Interviewer: Which surface does the binder cover, and what are the starting sequences' roles?

Designer: One is the target, a bacterial MPN domain-containing protein. The other is a nanobody covering a patch of its helix, strand and loop residues. Every structure and binding outcome here is a prediction from modelling, not a measurement.

Interviewer: The target reads: MNNLYKKYLIRLRVVRESKSKIGQTNSPEAVVECVKKEMRNLDREYLVVVHLDNKNNVIGIEEVAKGTLNAAPICSREVFKSAVLCNAQSIILFHNHPSGDAQPSNDDVRSTKILKQAGEIMGIELMDHIIVGSDGMYLSLKGKGLI

The starting nanobody, numbered sequentially rather than by antibody convention, reads: QVQLQESGGGLVQAGGSLRLSCAASGNTIRNFVVGWYRQAPGKERELVASIRSSGKTNYADSVKGRFTISRDNAKNTVYLQMNSLKPEDTAVYYCAAVLPWELGENQNDPSEWSYWGQGTQVTVSS

The two are predicted to dock like this:
Amino acid sequence: MNNLYKKYLIRLRVVRESKSKIGQTNSPEAVVECVKKEMRNLDREYLVVVHLDNKNNVIGIEEVAKGTLNAAPICSREVFKSAVLCNAQSIILFHNHPSGDAQPSNDDVRSTKILKQAGEIMGIELMDHIIVGSDGMYLSLKGKGLI
Amino acid sequence: QVQLQESGGGLVQAGGSLRLSCAASGNTIRNFVVGWYRQAPGKERELVASIRSSGKTNYADSVKGRFTISRDNAKNTVYLQMNSLKPEDTAVYYCAAVLPWELGENQNDPSEWSYWGQGTQVTVSS
């Protein structure tokens, strides 16, 4: 075997974790409600991606590591790289506003439209973007017709 | 994508019972919220009952205690058991489905539902 090929091999590892304290289930309804609860009243902005298969089962949840939501636009590469690796059919995007106000900024709407277009090209649908505020406030960008 | 097909409608006398079926194809219904709407002549479509993927149910006041919605994910089917039928229950009954995060706060709004069957006629004679 040629050691040159071994030297340049990319090793990819897909880790699937589907356990939660509410129920060890891949039900998207239960997971979405859990994510909404977990993202309330946080001290900074977080971006969470829920990965779904073609039957809409949850196959992954990722806290996306990126620059800052306060300084740089959301990067399509960072949002979608795990979705590609785990063969997601679709994703749901969540982020929170520490202010407690669930209203999207113009940047939130613009970035979401770019992510939706990127997903269409890759064959991974962005189903919705949900903004989590305080005290049970939420906003669905799709539900408000913004995407 | 999911396709919905209703069955079990027909003519029944007041006080009688019918069981409607909503068979899904193209995808599993397991993760969908499923609802039954009805539309009487000259009236707007109204939500009769809904069932979430969790099994949690909701009913219109006009049918509460008489109708029961249930789901059988193994058969990919949702049922509406209609008992103690009244002439006022006469309508076309529609099955509808939506993914949970796409359903807004107003389930009664038909525009909140993504997939619809063709409907089945239920006629209750006095």
């Amino acid at each position: 075997m040629n050691n040159l090929y071994k030297k340049y091999l990319i090793r990819l590892r897909v880790v699937r974790e589907s356990k939660s304290k509410i129920g060890q289930t891949n039900s998207p309804e239960a997971v979405v409600e859990c994510v909404k609860k977990e993202m309330r009243n946080l001290d900074r902005e977080y971006l969470v991606v829920v990965h779904l298969d073609n039957k809409n089962n949850v196959i992954g949840i990722e806290e996306v590591a990126k620059g800052t939501l306060n300084a740089a636009p959301i990067c399509s590469r960072e949002v979608f790289k795990s979705a590609v690796l785990c063969n997601a059919q679709s994703i749901i995007l969540f982020h929170n506003h520490p202010s407690g106000d669930a209203q999207p900024s113009n940047d939130d709407v613009r970035s979401t439209k770019i992510l939706k277009q990127a997903g269409e090209i890759m064959g991974i649908e962005l189903m919705d973007h949900i903004i989590v505020g305080s005290d049970g406030m939420y906003l669905s960008l799709k539900g408000k017709g913004l995407i | 994508q999911v396709q919905l097909q209703e069955s079990g409608g027909g003519l029944v006398q007041a006080g009688g019972s019918l069981r409607l079926s909503c068979a899904a194809s193209g995808n599993t219904i397991r993760n969908f919220v499923v609802g039954w709407y009805r539309q009487a002549p000259g009236k707007e479509r109204e939500l009769v009952a809904s069932i979430r993927s969790s099994g949690k149910t909701n009913y219109a006041d006009s049918v509460k205690g008489r109708f029961t919605i249930s789901r059988d994910n193994a058969k990919n089917t949702v049922y509406l058991q209609m008992n103690s039928l009244k002439p006022e229950d006469t309508a076309v009954y529609y099955c509808a489905a939506v993914l949970p995060w796409e359903l807004g706060e107003n389930q009664n709004d038909p525009s909140e539902w993504s997939y619809w069957g063709q409907g089945t006629q239920v006629t209750v004679s006095s």

In the first round, does binding survive R52N+P100F intact?

Designer: Yes, it is predicted to stay about the same, so the starting sequence remains the working design. In CDR2, N52 replaces arginine's salt bridge to target E29 with a hydrogen bond. In CDR3, P100 touches only E29, whereas F100 also reaches target P28, L52, N56 and I92 in a different pose. Gain and loss may cancel.

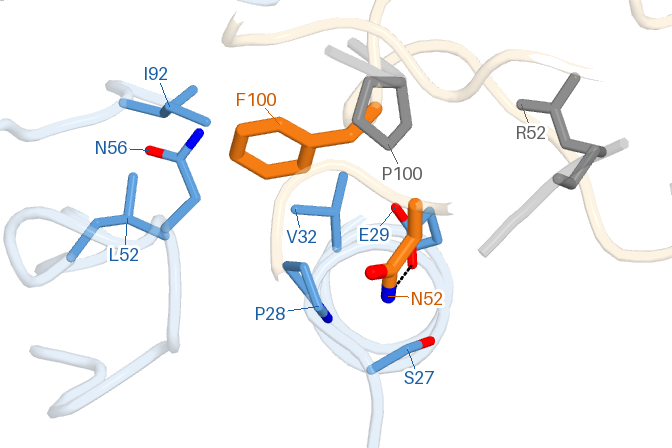
R52N+P100F near target P28, E29 and I92, with old side chains gray, new ones orange and target residues blue. Each close-up shows one of several predicted models, with close polar atoms joined by dashes; the text goes by what most predictions agree on, which may be fewer bonds.

Interviewer: Will the target be bound less tightly after R52N+E102G?

Designer: Yes, less tightly, the model predicts. The swaps remove two salt bridges, from R52 to target E29 and from CDR3's E102 to target K142. That may explain the loss, but no reliable pose emerges to show new contacts.

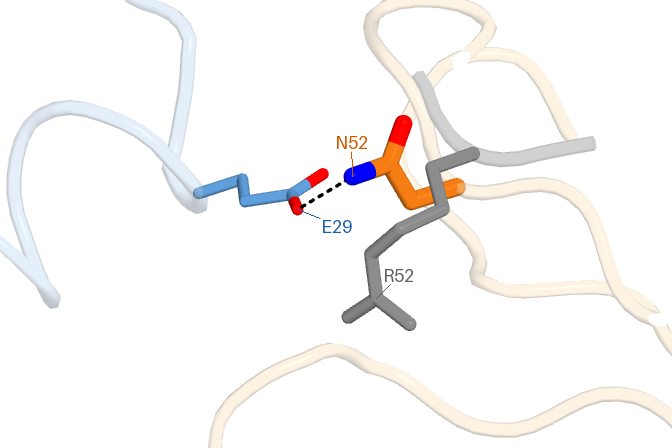
R52N beside target E29.

Interviewer: Would R30N+W101L hold the target more firmly?

Designer: No, far less firmly, by prediction. CDR1's R30 only grazes target N57, but W101 lies against hydrophobic target residues P28, V32, L52, I92 and M127. Leucine probably covers less of that patch, though the variant's placement is uncertain.

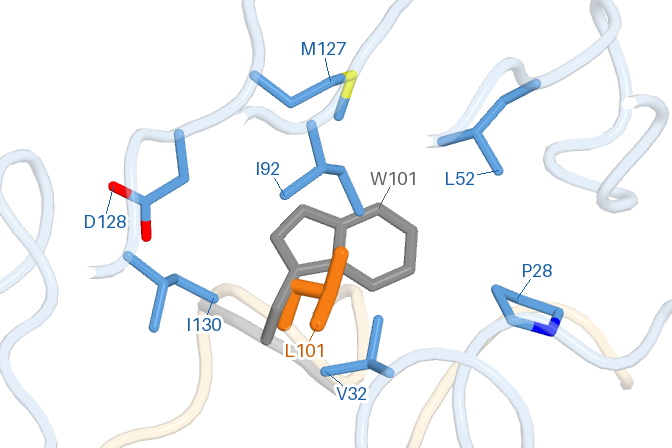
W101L, laid onto the earlier pose, near target V32, I92 and M127.

Interviewer: Does N31L+L99N weaken binding?

Designer: Yes, predicted binding falls sharply, with no dependable pose. In CDR1, N31 hydrogen-bonds to target N57 and the backbone of K55 and N56, which leucine's side chain cannot do. L99, resting against target N56, meanwhile turns polar. Either change could matter.

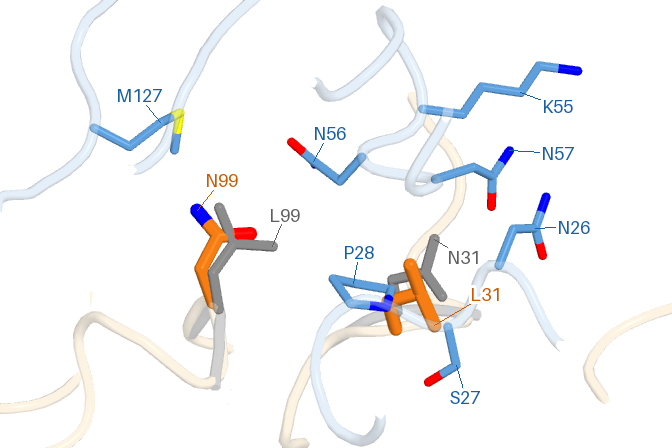
N31L+L99N, overlaid on the earlier pose, near target K55, N56 and N57.

Interviewer: Does binding come through N27T+F32A intact?

Designer: No, it is expected to weaken greatly. In CDR1, N27 hydrogen-bonds to the backbone of target N54, and F32 brushes target N56. Threonine may not reach, and alanine may leave the loop less supported, but the new geometry is unresolved.

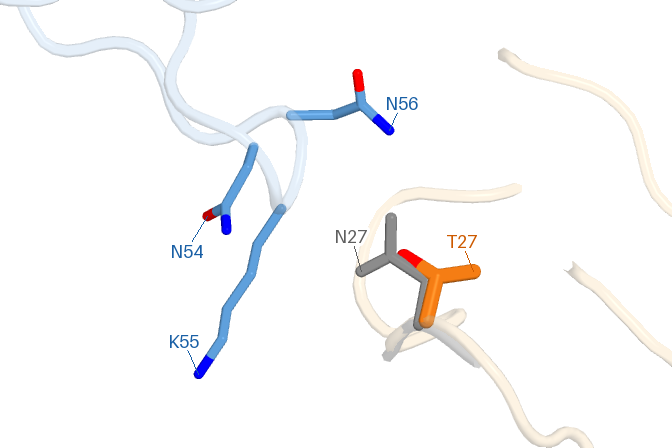
N27T, superimposed on the earlier pose, beside target N54, K55 and N56.

Interviewer: Is the target held less tightly after N27E+P100L?

Designer: Yes, much less tightly in the prediction. Glutamate's side chain cannot donate a hydrogen bond to target N54's backbone, and losing the proline next to target E29 may loosen CDR3. Without a trustworthy pose, both remain inferences.

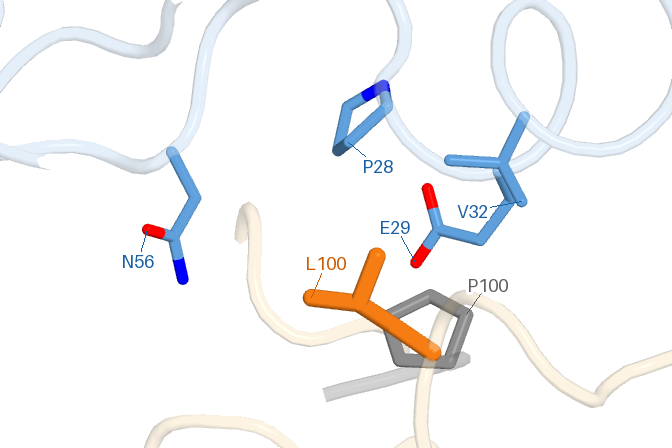
P100L near target P28, E29 and V32.

Interviewer: Would F32T+P100I give a firmer hold?

Designer: No, the computed hold is far weaker. Beta-branched residues replace the ring near target N56 and the proline against target E29. Those modest contacts don't explain so large a loss, and the new ones are unknown.

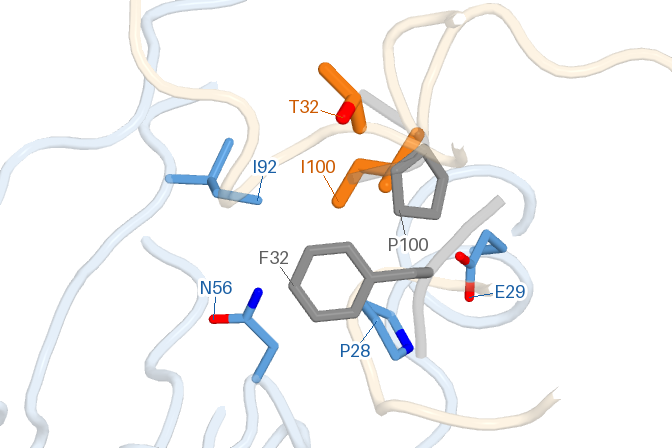
F32T+P100I near target E29, N56 and I92.

Interviewer: Does N31Q+F32Y weaken binding?

Designer: Yes, severely, according to the model, which cannot place this variant reliably. Glutamine keeps N31's amide, but its extra length may misalign the hydrogen bonds to target K55, N56 and N57. Tyrosine's added hydroxyl cannot be judged separately.

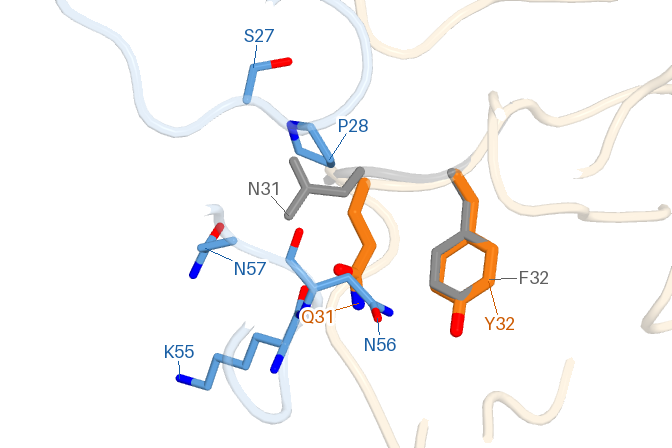
N31Q+F32Y, laid onto the earlier pose, beside target K55, N56 and N57.

Interviewer: Does binding survive N31Y+S53W?

Designer: No, it is predicted to weaken drastically, leaving no clear pose. CDR2's S53 hydrogen-bonds to target E29 through both side chain and backbone, while N31 fits against the target loop around N56. Bulky rings may crowd both polar sites.

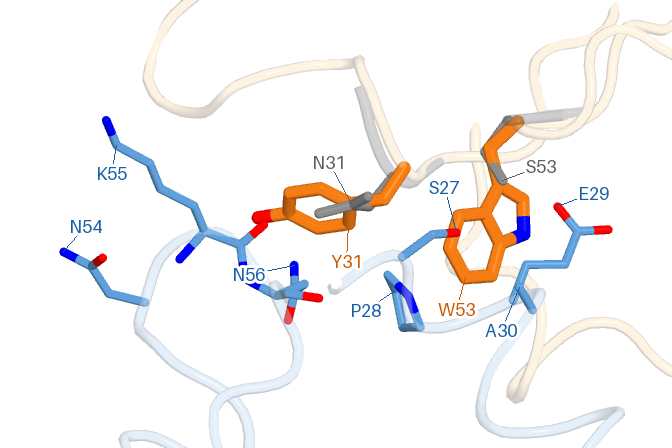
N31Y+S53W, overlaid on the earlier pose, near target E29 and N56.

Interviewer: Will R52K+L99F leave the target less tightly bound?

Designer: Yes, far less tightly, as modelled. Lysine keeps the charge but lacks arginine's forked tip for pairing with target E29, and phenylalanine adds bulk beside target N56. Shape may matter at either site, though the arrangement is uncertain.

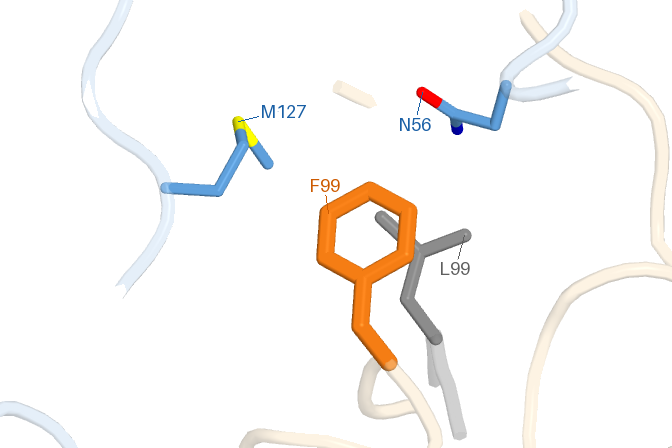
L99F near target N56 and M127.

Interviewer: Would the binder grip more firmly with S53Q+E102R?

Designer: No, the predicted grip is much weaker, with no settled pose. Glutamine may be too long for serine's bonds to target E29, and arginine puts a positive charge where E102 pairs with target K142, possibly causing repulsion.

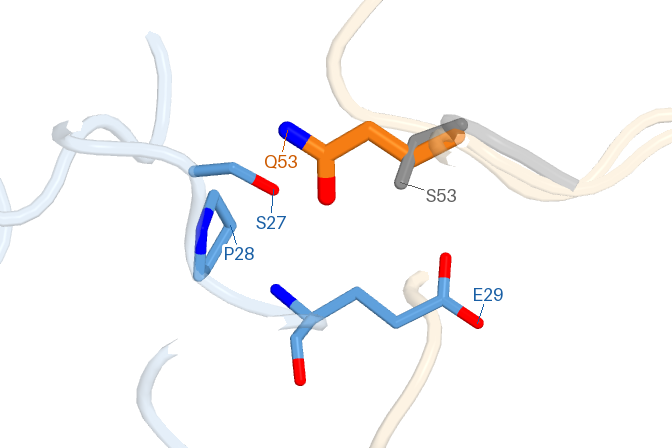
S53Q, superimposed on the earlier pose, near target S27, P28 and E29.

Interviewer: Does P100F+E102G weaken binding?

Designer: No, it greatly strengthens predicted binding, and this becomes the working design. The pose shifts. Where proline meets only target E29, F100 lies against target P28, V32, I92, M127, D128 and I130, a mostly hydrophobic surface suited to an aromatic ring. G102 gives up the salt bridge to target K142 and merely skims the surface around target D128 and S140.

Elsewhere, binder V33 gains contact with target E29, and L99 with target P28. S53 trades a hydrogen bond to target E29 for one to S27, and W101 leaves target P28 and L52. Glycine may give the loop room to seat the ring. Neither swap helps when paired with R52N, so they may need each other, R52, or both.

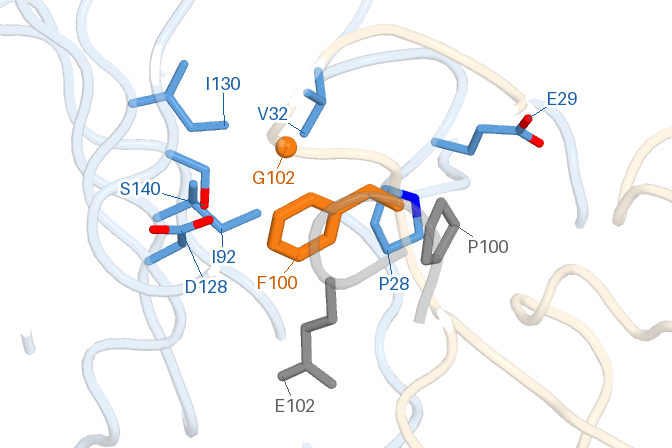
P100F+E102G near target V32, I92, D128, I130 and S140.

Interviewer: Does that design's binding survive S53T+L103H intact?

Designer: Yes, and it is predicted to improve, so both swaps join the working design. T53 keeps serine's hydrogen bond to target S27, nestles against it, and exchanges a backbone bond to target Q24 for side-chain and backbone bonds to E29.

In CDR3, L103 rests against target S140, G143 and K144. H103 contacts target L139, S140 and K144, hydrogen-bonds to S140's backbone, and uses its own backbone to bond with target K36. The added polar contacts plausibly outweigh a lost bond from W101 to target E29, but neither swap can take sole credit.

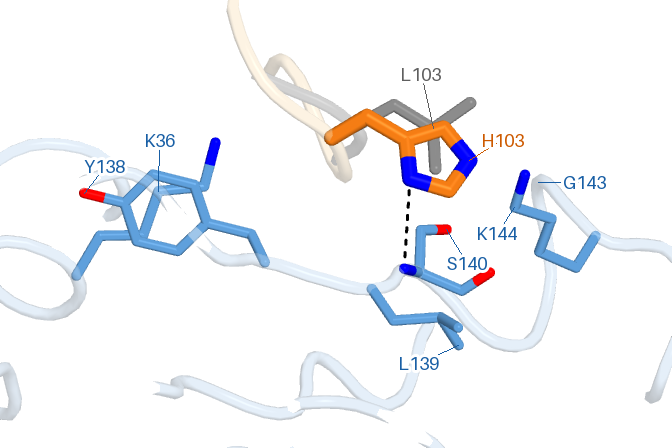
L103H near target K36, L139, S140 and K144.

Interviewer: Will the target be bound less tightly after F32Y+H103Y?

Designer: No, about equally tightly by prediction, so the working design stands. Y32 turns a glancing contact with target N56 into a hydrogen bond. Y103 keeps histidine's contacts and adds a bond to target K144's backbone. These bonds may only repay the cost of displacing water.

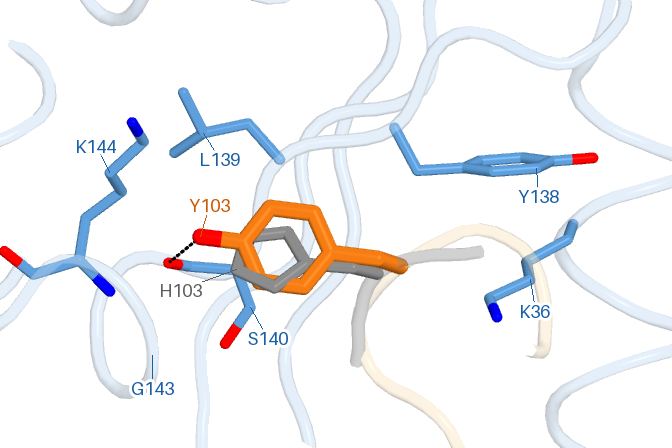
H103Y near target L139, S140 and K144.

Interviewer: Would R52G+G102Q hold the target more firmly?

Designer: No, far less firmly in the model. G52 loses the salt bridge and nearly all contact with target E29. Q102 forms hydrogen bonds to target D128 and S140, which glycine only skims, but the pose shifts. Despite some new contacts, binder N27 and N31 lose their bonds to the backbone of target N54 and K55, respectively. Lost charge, added bulk or both could be responsible.

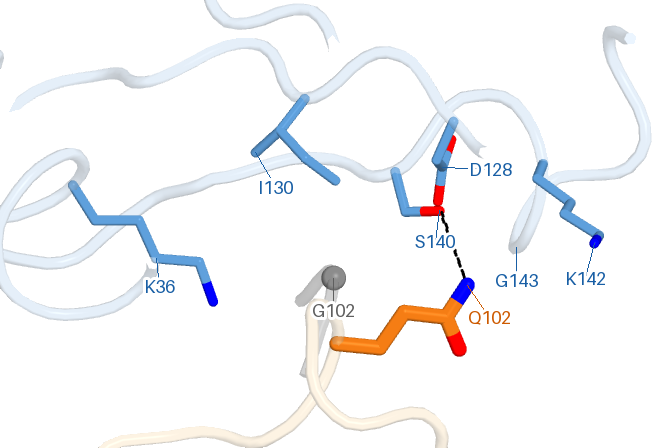
G102Q near target D128 and S140.

Interviewer: Does R52H+F100Y weaken binding?

Designer: No, predicted binding looks unaffected, and the swaps are not kept. H52 hydrogen-bonds to target E29 in place of the salt bridge. Y100 retains most of phenylalanine's packing, losing target M127 but bonding to D128, while W101 regains a bond to target E29. The exchanges seem to balance.

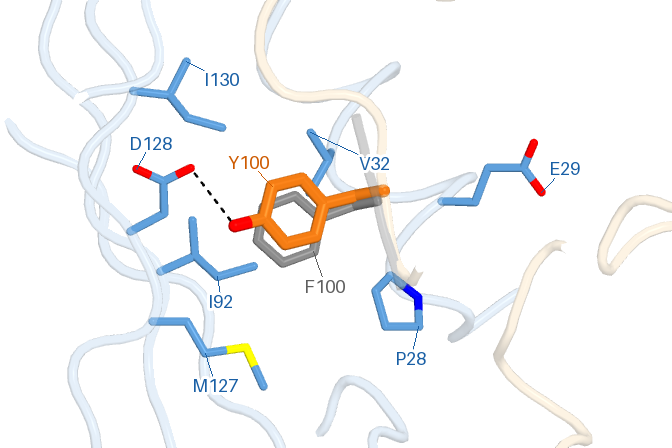
F100Y near target V32, I92, D128 and I130.

Interviewer: Which design comes out best overall?

Designer: The one carrying S53T+P100F+E102G+L103H, predicted to bind far better than the start, with a confidently modelled interface: QVQLQESGGGLVQAGGSLRLSCAASGNTIRNFVVGWYRQAPGKERELVASIRTSGKTNYADSVKGRFTISRDNAKNTVYLQMNSLKPEDTAVYYCAAVLFWGHGENQNDPSEWSYWGQGTQVTVSS

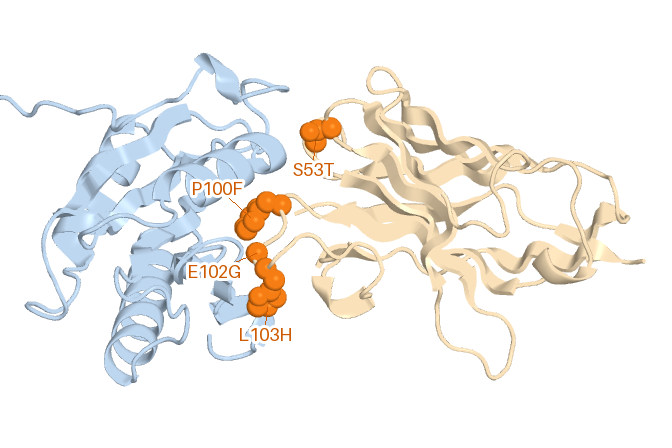
The whole final complex, target pale blue and binder pale orange, with side chains changed from the start as orange spheres.

Interviewer: So what does this target want from a binder?

Designer: The predictions favor an aromatic ring at binder position 100, against the target's hydrophobic patch around V32, I92 and I130, together with glycine at 102. At 103, they favor a ring that can hydrogen-bond, histidine or tyrosine, beside target S140. Target E29 is well served by R52 and a small hydroxyl-bearing residue, T53, although asparagine or histidine at 52 is tolerated alongside an aromatic swap at 100. In CDR1, they favor keeping N27 and N31, whose short amides bond to the target loop's backbone.

They disfavor the pairs that replace those asparagines or L99, enlarge position 53 well beyond threonine, shrink W101, or put long side chains at 102. Because every swap comes with a partner, these warnings apply most securely to the combinations tried.